Student: The target is a putative DeoR family transcriptional regulator from Bacillota, stage III sporulation protein D: MQDHIRERVLKIAAYLVQHNCTVRQAAIVFRVSKSTVHKDVTERLPRLNEDLAGKVRQVLDQNKAERHLRGGEATRKKYQEKKERRISPPVAE

The starting design is an 86-residue minibinder: GNVDIEELKKELEELQKELEEKGIEADAFVQDKPEDDPDFDSPLLPRLVIDVYPKIDGKYIYVFVDMPIDDGAKKVIELIKKIFLQ

The two are predicted to dock like this:
């Protein structure tokens, strides 16, 4: 693992735990894609610091639980707005 | 269609090595595991992911690719090589 990736993984992990924030928020702060944050903390971090990996998993699990509540509201609003618009025919491609 | 994921993984590993040999920090991989993201329901998998940090006019900028893998994946890798490794 390259040094710059190892350092980034540890910094992202510390940031997530300290701020209790989402993968998307960390991606913006550290200038990486969301896919990269996810790989860093789920696959790379356990090889570097197993204890910190456990704390990050708790943050991610809490975000997942909160998404279930908030996502239901957001999806309900989007569905309501789409019902007020015409449904487009199926698109080729 | 007929995209060889294992070949792409090898090409991305080599791309990252070549970028870093030129002093360009990079992270390049295939994302093929589900992401649990509160902002998205289900991203298309697998994904081509490339993070590149070139120095342009004395400043480090961030250039990236994060896209579903399709027939264009090899062309995207070739474009990154052309821009940064020429």

How does it sit?

Tutor: All structures and binding outcomes here are computed, not measured. The binder's strands lie against the target's helices. Binder Asp27 forms salt bridges with target Arg8 and Arg44, binder Phe29 rests against target Thr36 and Lys39, and binder Asp51 and Asp66 hydrogen-bond to the target stretch from Ser33 to Thr36. This design is our first baseline.

Student: Binder loop residue Asp39 only grazes target Arg24. Does D39N weaken or strengthen the association?

Tutor: It is predicted to do neither, so the baseline stands. The pose shifts, with Asn39 brushing target Val23, Leu60 and Arg67. Binder Asp41 gains a salt bridge to target Lys34, while binder Asp36 loses one to target Lys64 and binder Glu35 leaves target His38. These changes may offset one another.

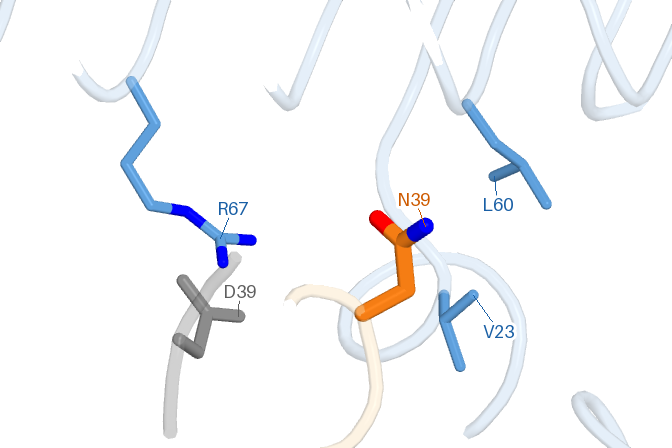
D39N with target Val23, Leu60 and Arg67, showing the old side chain in gray, the new in orange and target residues in blue. Dashes in these pictures mark polar contacts in a single prediction; a bond that most other predictions lack is treated as absent in the text.

Student: Binder Asp66, on the third strand, hydrogen-bonds to target Ser33 and Ser35. Is D66N a help, a hindrance, or neither?

Tutor: A large predicted hindrance, leaving the mutant without a reliable placement. Asparagine is similar in size but neutral, so the serine hydroxyls probably favor a charged acceptor.

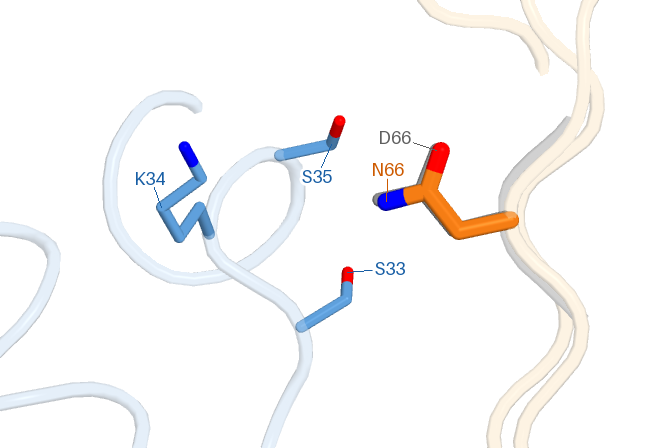
D66N with target Ser33, Lys34 and Ser35.

Student: Binder Gln31, on the first strand, lies against target Ser35. Would Q31E make the binder better?

Tutor: Probably not; predicted binding looks far worse, and the docking becomes uncertain. The shape hardly changes, which suggests that negative charge, or losing the amide, is costly here.

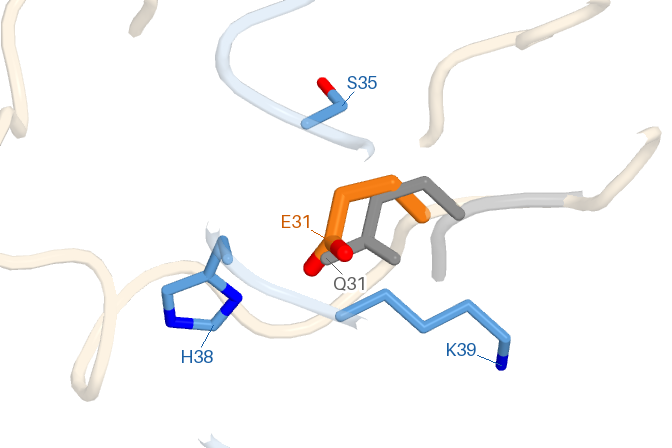
Q31E beside target Ser35, His38 and Lys39.

Student: On that strand, binder Asp27 touches target Ile5 and pairs with target Arg8 and Arg44, though target Asp40 is close. What's the effect of D27I on binding?

Tutor: Strongly negative, by prediction, with no dependable bound arrangement. Losing the salt bridges probably outweighs any relief from the nearby like charge.

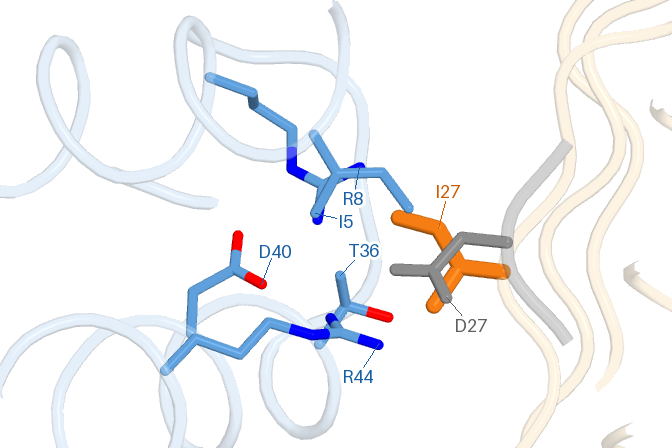
D27I among target Ile5, Arg8, Thr36, Asp40 and Arg44.

Student: Binder Asp51, on the second strand, hydrogen-bonds to target Thr36 and the backbone of target Ser33. Does D51H weaken or strengthen the association?

Tutor: It greatly weakens the predicted association, and the binder's position becomes unclear. A bulkier ring probably cannot reproduce the carboxylate's hydrogen bonds.

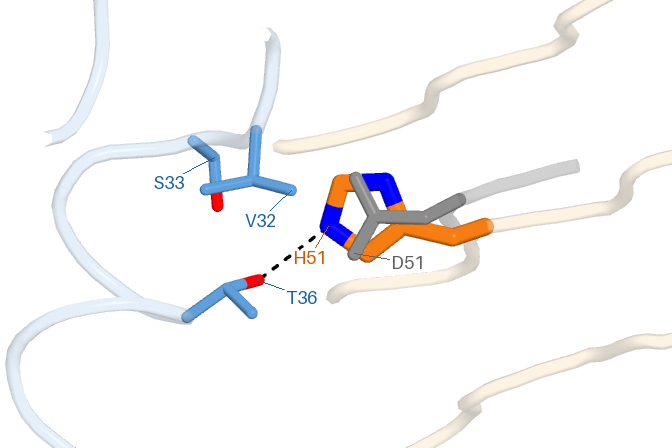
D51H with target Val32, Ser33 and Thr36.

Student: Binder Tyr60, in a loop, just brushes target Arg31. What's your verdict on Y60E?

Tutor: A predicted help, and this mutant becomes the baseline. Glu60 still only skims target Arg31, though their opposite charges may attract. Elsewhere, binder Asp37 meets target Val23, binder Pro38 makes a backbone hydrogen bond to target Arg67, and binder Asp39 hydrogen-bonds to target Thr22. The gain may therefore be indirect.

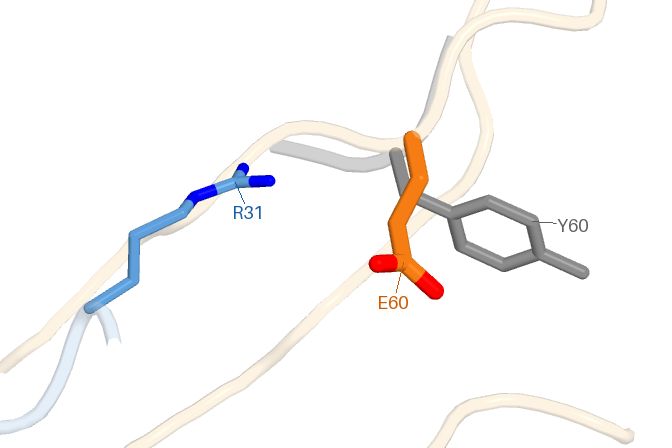
Y60E beside target Arg31.

Student: Binder loop residue Glu35 leans on target His38. Would E35F make the binder better?

Tutor: Probably, yes; modelled binding improves, so E35F joins the baseline. Phe35 keeps the contact with target His38 and reaches target Val23. The ring may suit that patch, or shedding the negative charge may be what matters.

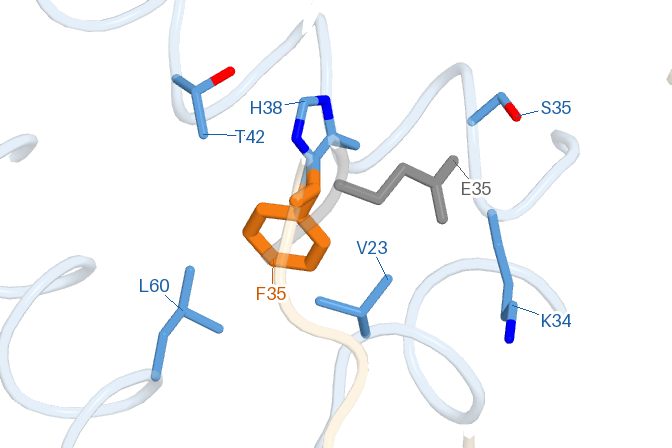
E35F with target Val23, Lys34, Ser35, His38, Thr42 and Leu60.

Student: In the same loop, binder Lys33 touches target Glu43. What's the effect of K33T?

Tutor: Neutral, as predicted binding goes, so Lys33 stays. Thr33 hydrogen-bonds to target Glu43, apparently an even exchange for the lysine contact.

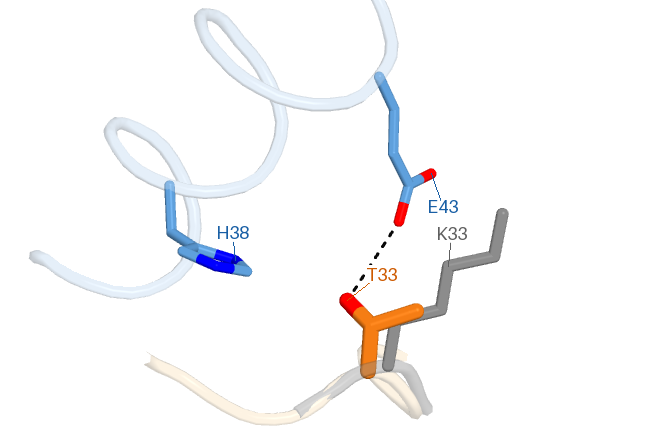
K33T near target His38 and Glu43.

Student: Binder Phe29, on the first strand, covers target Thr36 and Lys39. Does F29E weaken or strengthen the association?

Tutor: It weakens it sharply in the predictions, and no trustworthy pose emerges. Although lysine is positive, its hydrocarbon stem and threonine's methyl group probably favor a broad nonpolar partner.

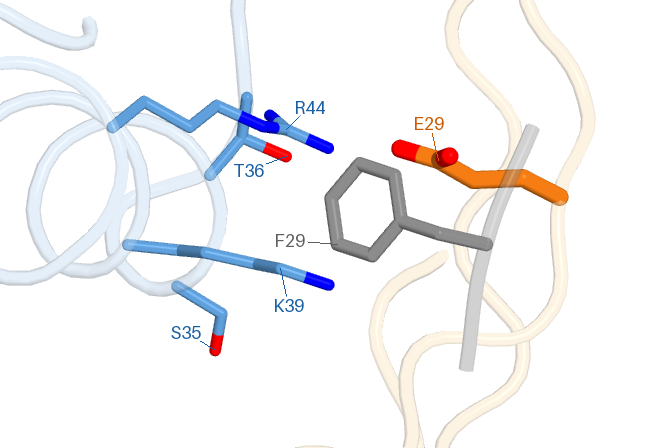
F29E with target Ser35, Thr36, Lys39 and Arg44.

Student: Is F29D, putting a shorter acid in place of that same ring, a help or a hindrance?

Tutor: A severe hindrance to computed binding. The binder sits differently, with Asp29 against target Ser33. Both acids fare badly, supporting the idea that the ring's nonpolar contact helps hold the original arrangement.

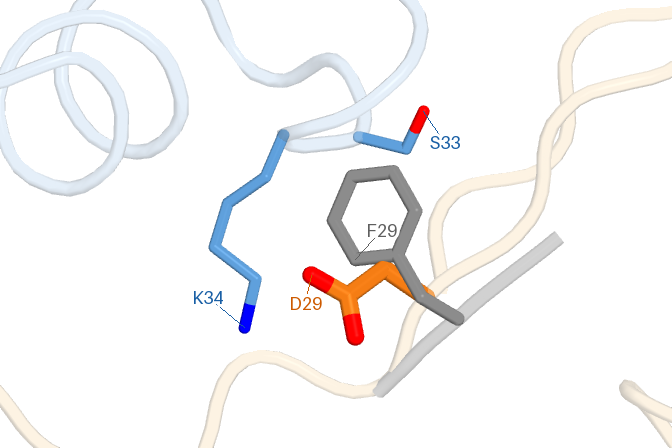
F29D with target Ser33 and Lys34.

Student: Back at binder Asp27, the partner of target Arg8 and Arg44, would D27Y make the binder better?

Tutor: Probably not; it looks far worse, with no convincing predicted complex. Like isoleucine, tyrosine adds bulk and removes the charge those arginines seem to need.

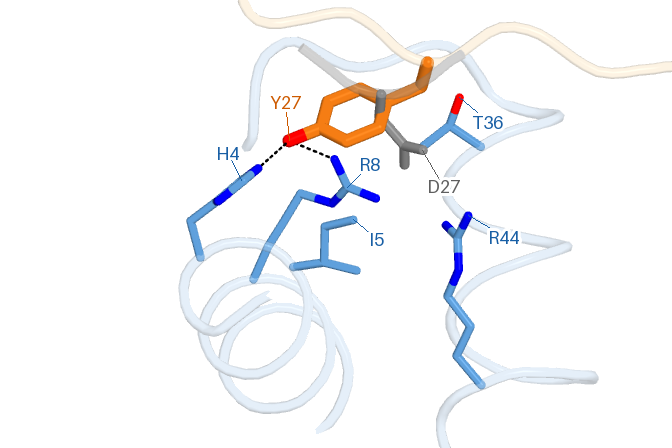
D27Y among target His4, Ile5, Arg8, Thr36 and Arg44.

Student: Binder Phe35 now contacts target Val23 and His38. What's the effect of F35Q?

Tutor: Neutral in the predictions, so the baseline keeps Phe35. Gln35 stays against target His38 and hydrogen-bonds to target Ser35. Since glutamine does about as well, the earlier gain may owe more to removing glutamate's charge than to adding a ring.

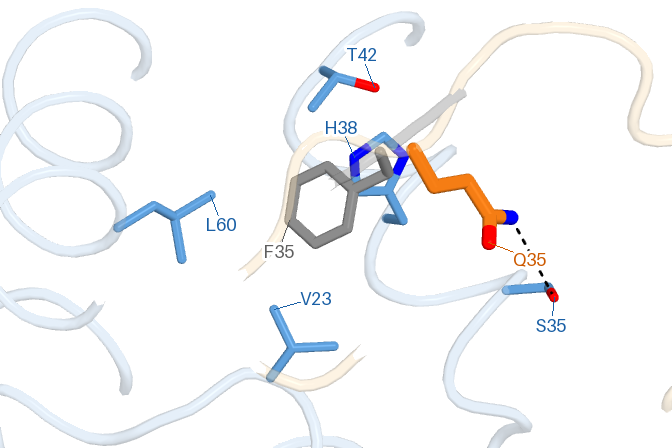
F35Q with target Val23, Ser35, His38, Thr42 and Leu60.

Student: Does D51I, replacing the binder aspartate that bonds to target Ser33 and Thr36, weaken or strengthen the association?

Tutor: It is expected to weaken it greatly, and the mutant cannot be placed with confidence. Isoleucine's side chain accepts no hydrogen bonds, probably leaving those target groups unsatisfied.

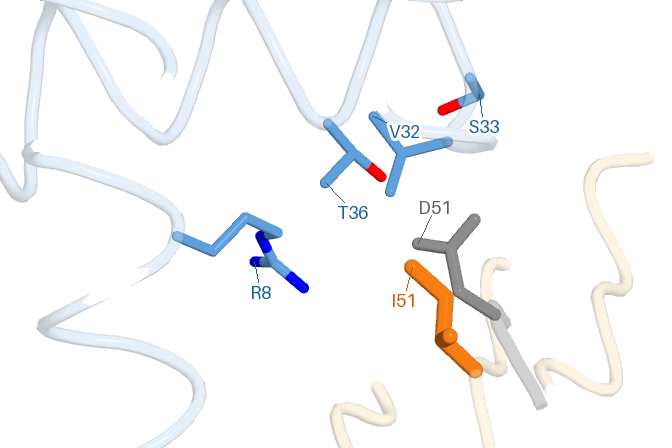
D51I with target Arg8, Val32, Ser33 and Thr36.

Student: Binder Phe64, on the third strand, has only marginal contact with target Ser33. What's your verdict on F64I?

Tutor: Neither help nor hindrance is predicted, so Phe64 remains. Ile64 meets target Arg31 and Val32, but binder Tyr62 loses target Val32 and its hydrogen bond to the target Ser33 backbone, while binder Val49 leaves target Ser35. Gains and losses plausibly cancel.

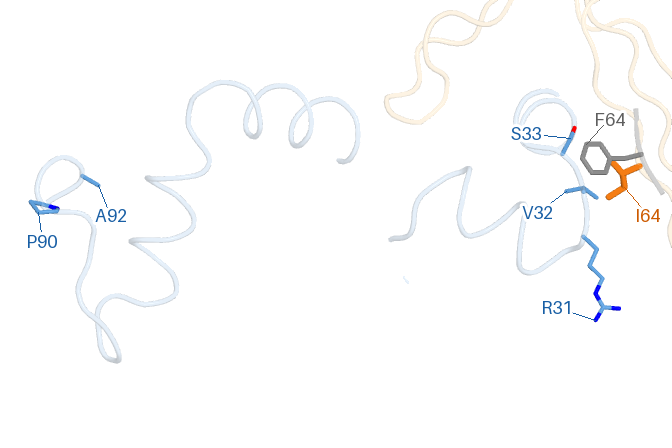
F64I with target Arg31, Val32, Ser33, Pro90 and Ala92.

Student: Binder Leu79, in the second helix, makes no consistent target contact. Would L79K make the binder better?

Tutor: Probably not; predicted binding looks unchanged, and the mutation is left out. Lys79 finds no lasting partner on the target either, which likely explains the indifference.

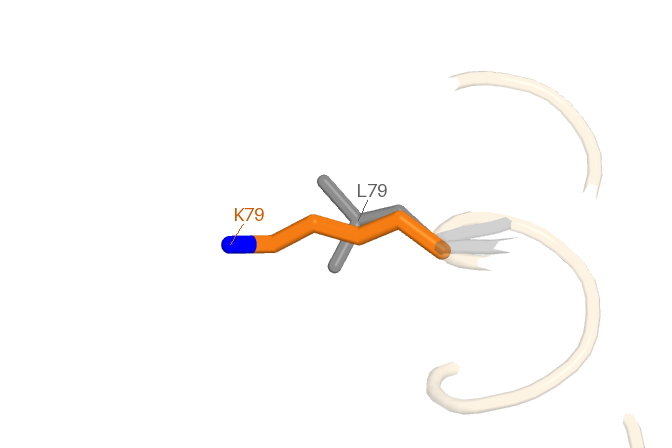
L79K, with no target residue close enough to draw.

Student: In the current baseline, binder Gln31 touches target Ser35 and hydrogen-bonds to target His38. What's the effect of Q31S?

Tutor: Neutral, as modelled, and Gln31 is retained. Ser31 scarcely reaches target Ser35, so glutamine's contacts seem dispensable. That points to the added charge, rather than the lost amide, as the trouble with Q31E.

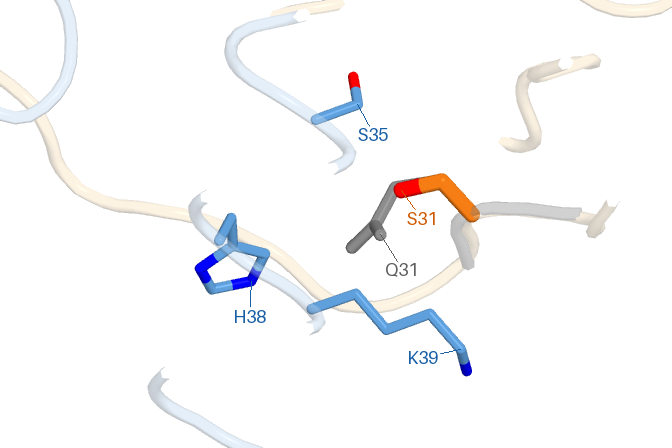
Q31S beside target Ser35, His38 and Lys39.

Student: Does D51F, placing an aromatic ring where binder Asp51 meets target Ser33 and Thr36, weaken or strengthen the association?

Tutor: It weakens the computed association drastically, leaving the binding mode unresolved. Histidine, isoleucine and phenylalanine all suggest that this site needs a compact, charged hydrogen-bond acceptor.

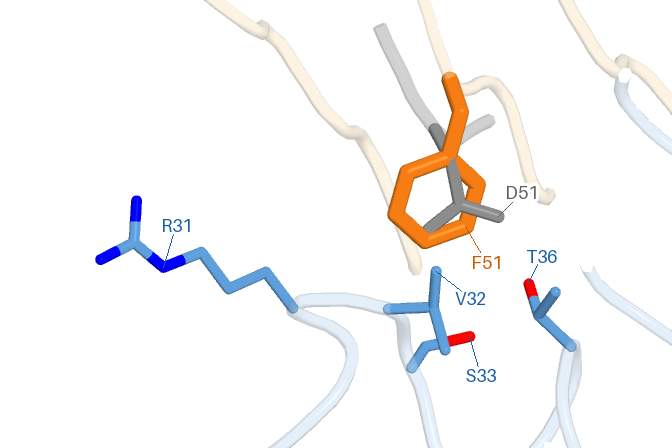
D51F with target Arg31, Val32, Ser33 and Thr36.

Student: Binder Glu25, in a loop, rests against target His4. Is E25K a help, a hindrance, or neither?

Tutor: A help to predicted binding, and it enters the baseline. Lys25 also rests against target His4, so the contacts don't explain the gain. Reversing a charge on this acidic binder might improve its broader electrostatics.

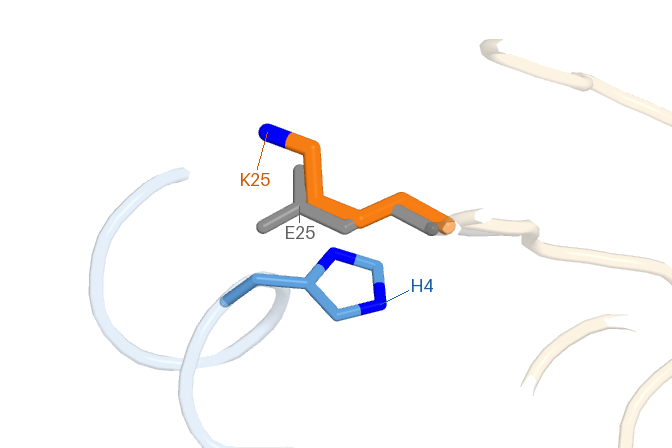
E25K beside target His4.

Student: Which design comes out best overall?

Tutor: The E25K/E35F/Y60E mutant, predicted to bind far better than the starting design: GNVDIEELKKELEELQKELEEKGIKADAFVQDKPFDDPDFDSPLLPRLVIDVYPKIDGKEIYVFVDMPIDDGAKKVIELIKKIFLQ

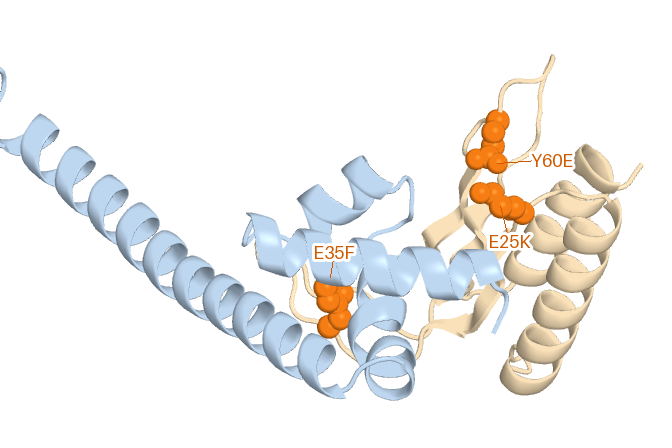
The final complex, with the target pale blue, the binder pale orange and side chains that differ from the start as orange spheres.

Student: So what does this target want from a binder?

Tutor: The predictions favor a sheet presenting well-placed aspartates and a nonpolar ring. Binder Asp27 pairs with target Arg8 and Arg44, binder Asp51 bonds to target Thr36 and the Ser33 backbone, and binder Asp66 bonds to target Ser33 and Ser35. Binder Phe29 supplies the ring against target Thr36 and Lys39.

Around that core, they favor lysine at binder position 25, glutamate at 60 and an uncharged residue, phenylalanine or glutamine, at 35. Binder positions 33, 39, 64 and 79 tolerate the mutations tried, and 31 accepts serine.

They disfavor bulky replacements at binder positions 27 and 51, even the conservative amide at 66, and acids at 29 or 31. Although this target surface is rich in arginine and lysine, negative charge appears to help only in particular places.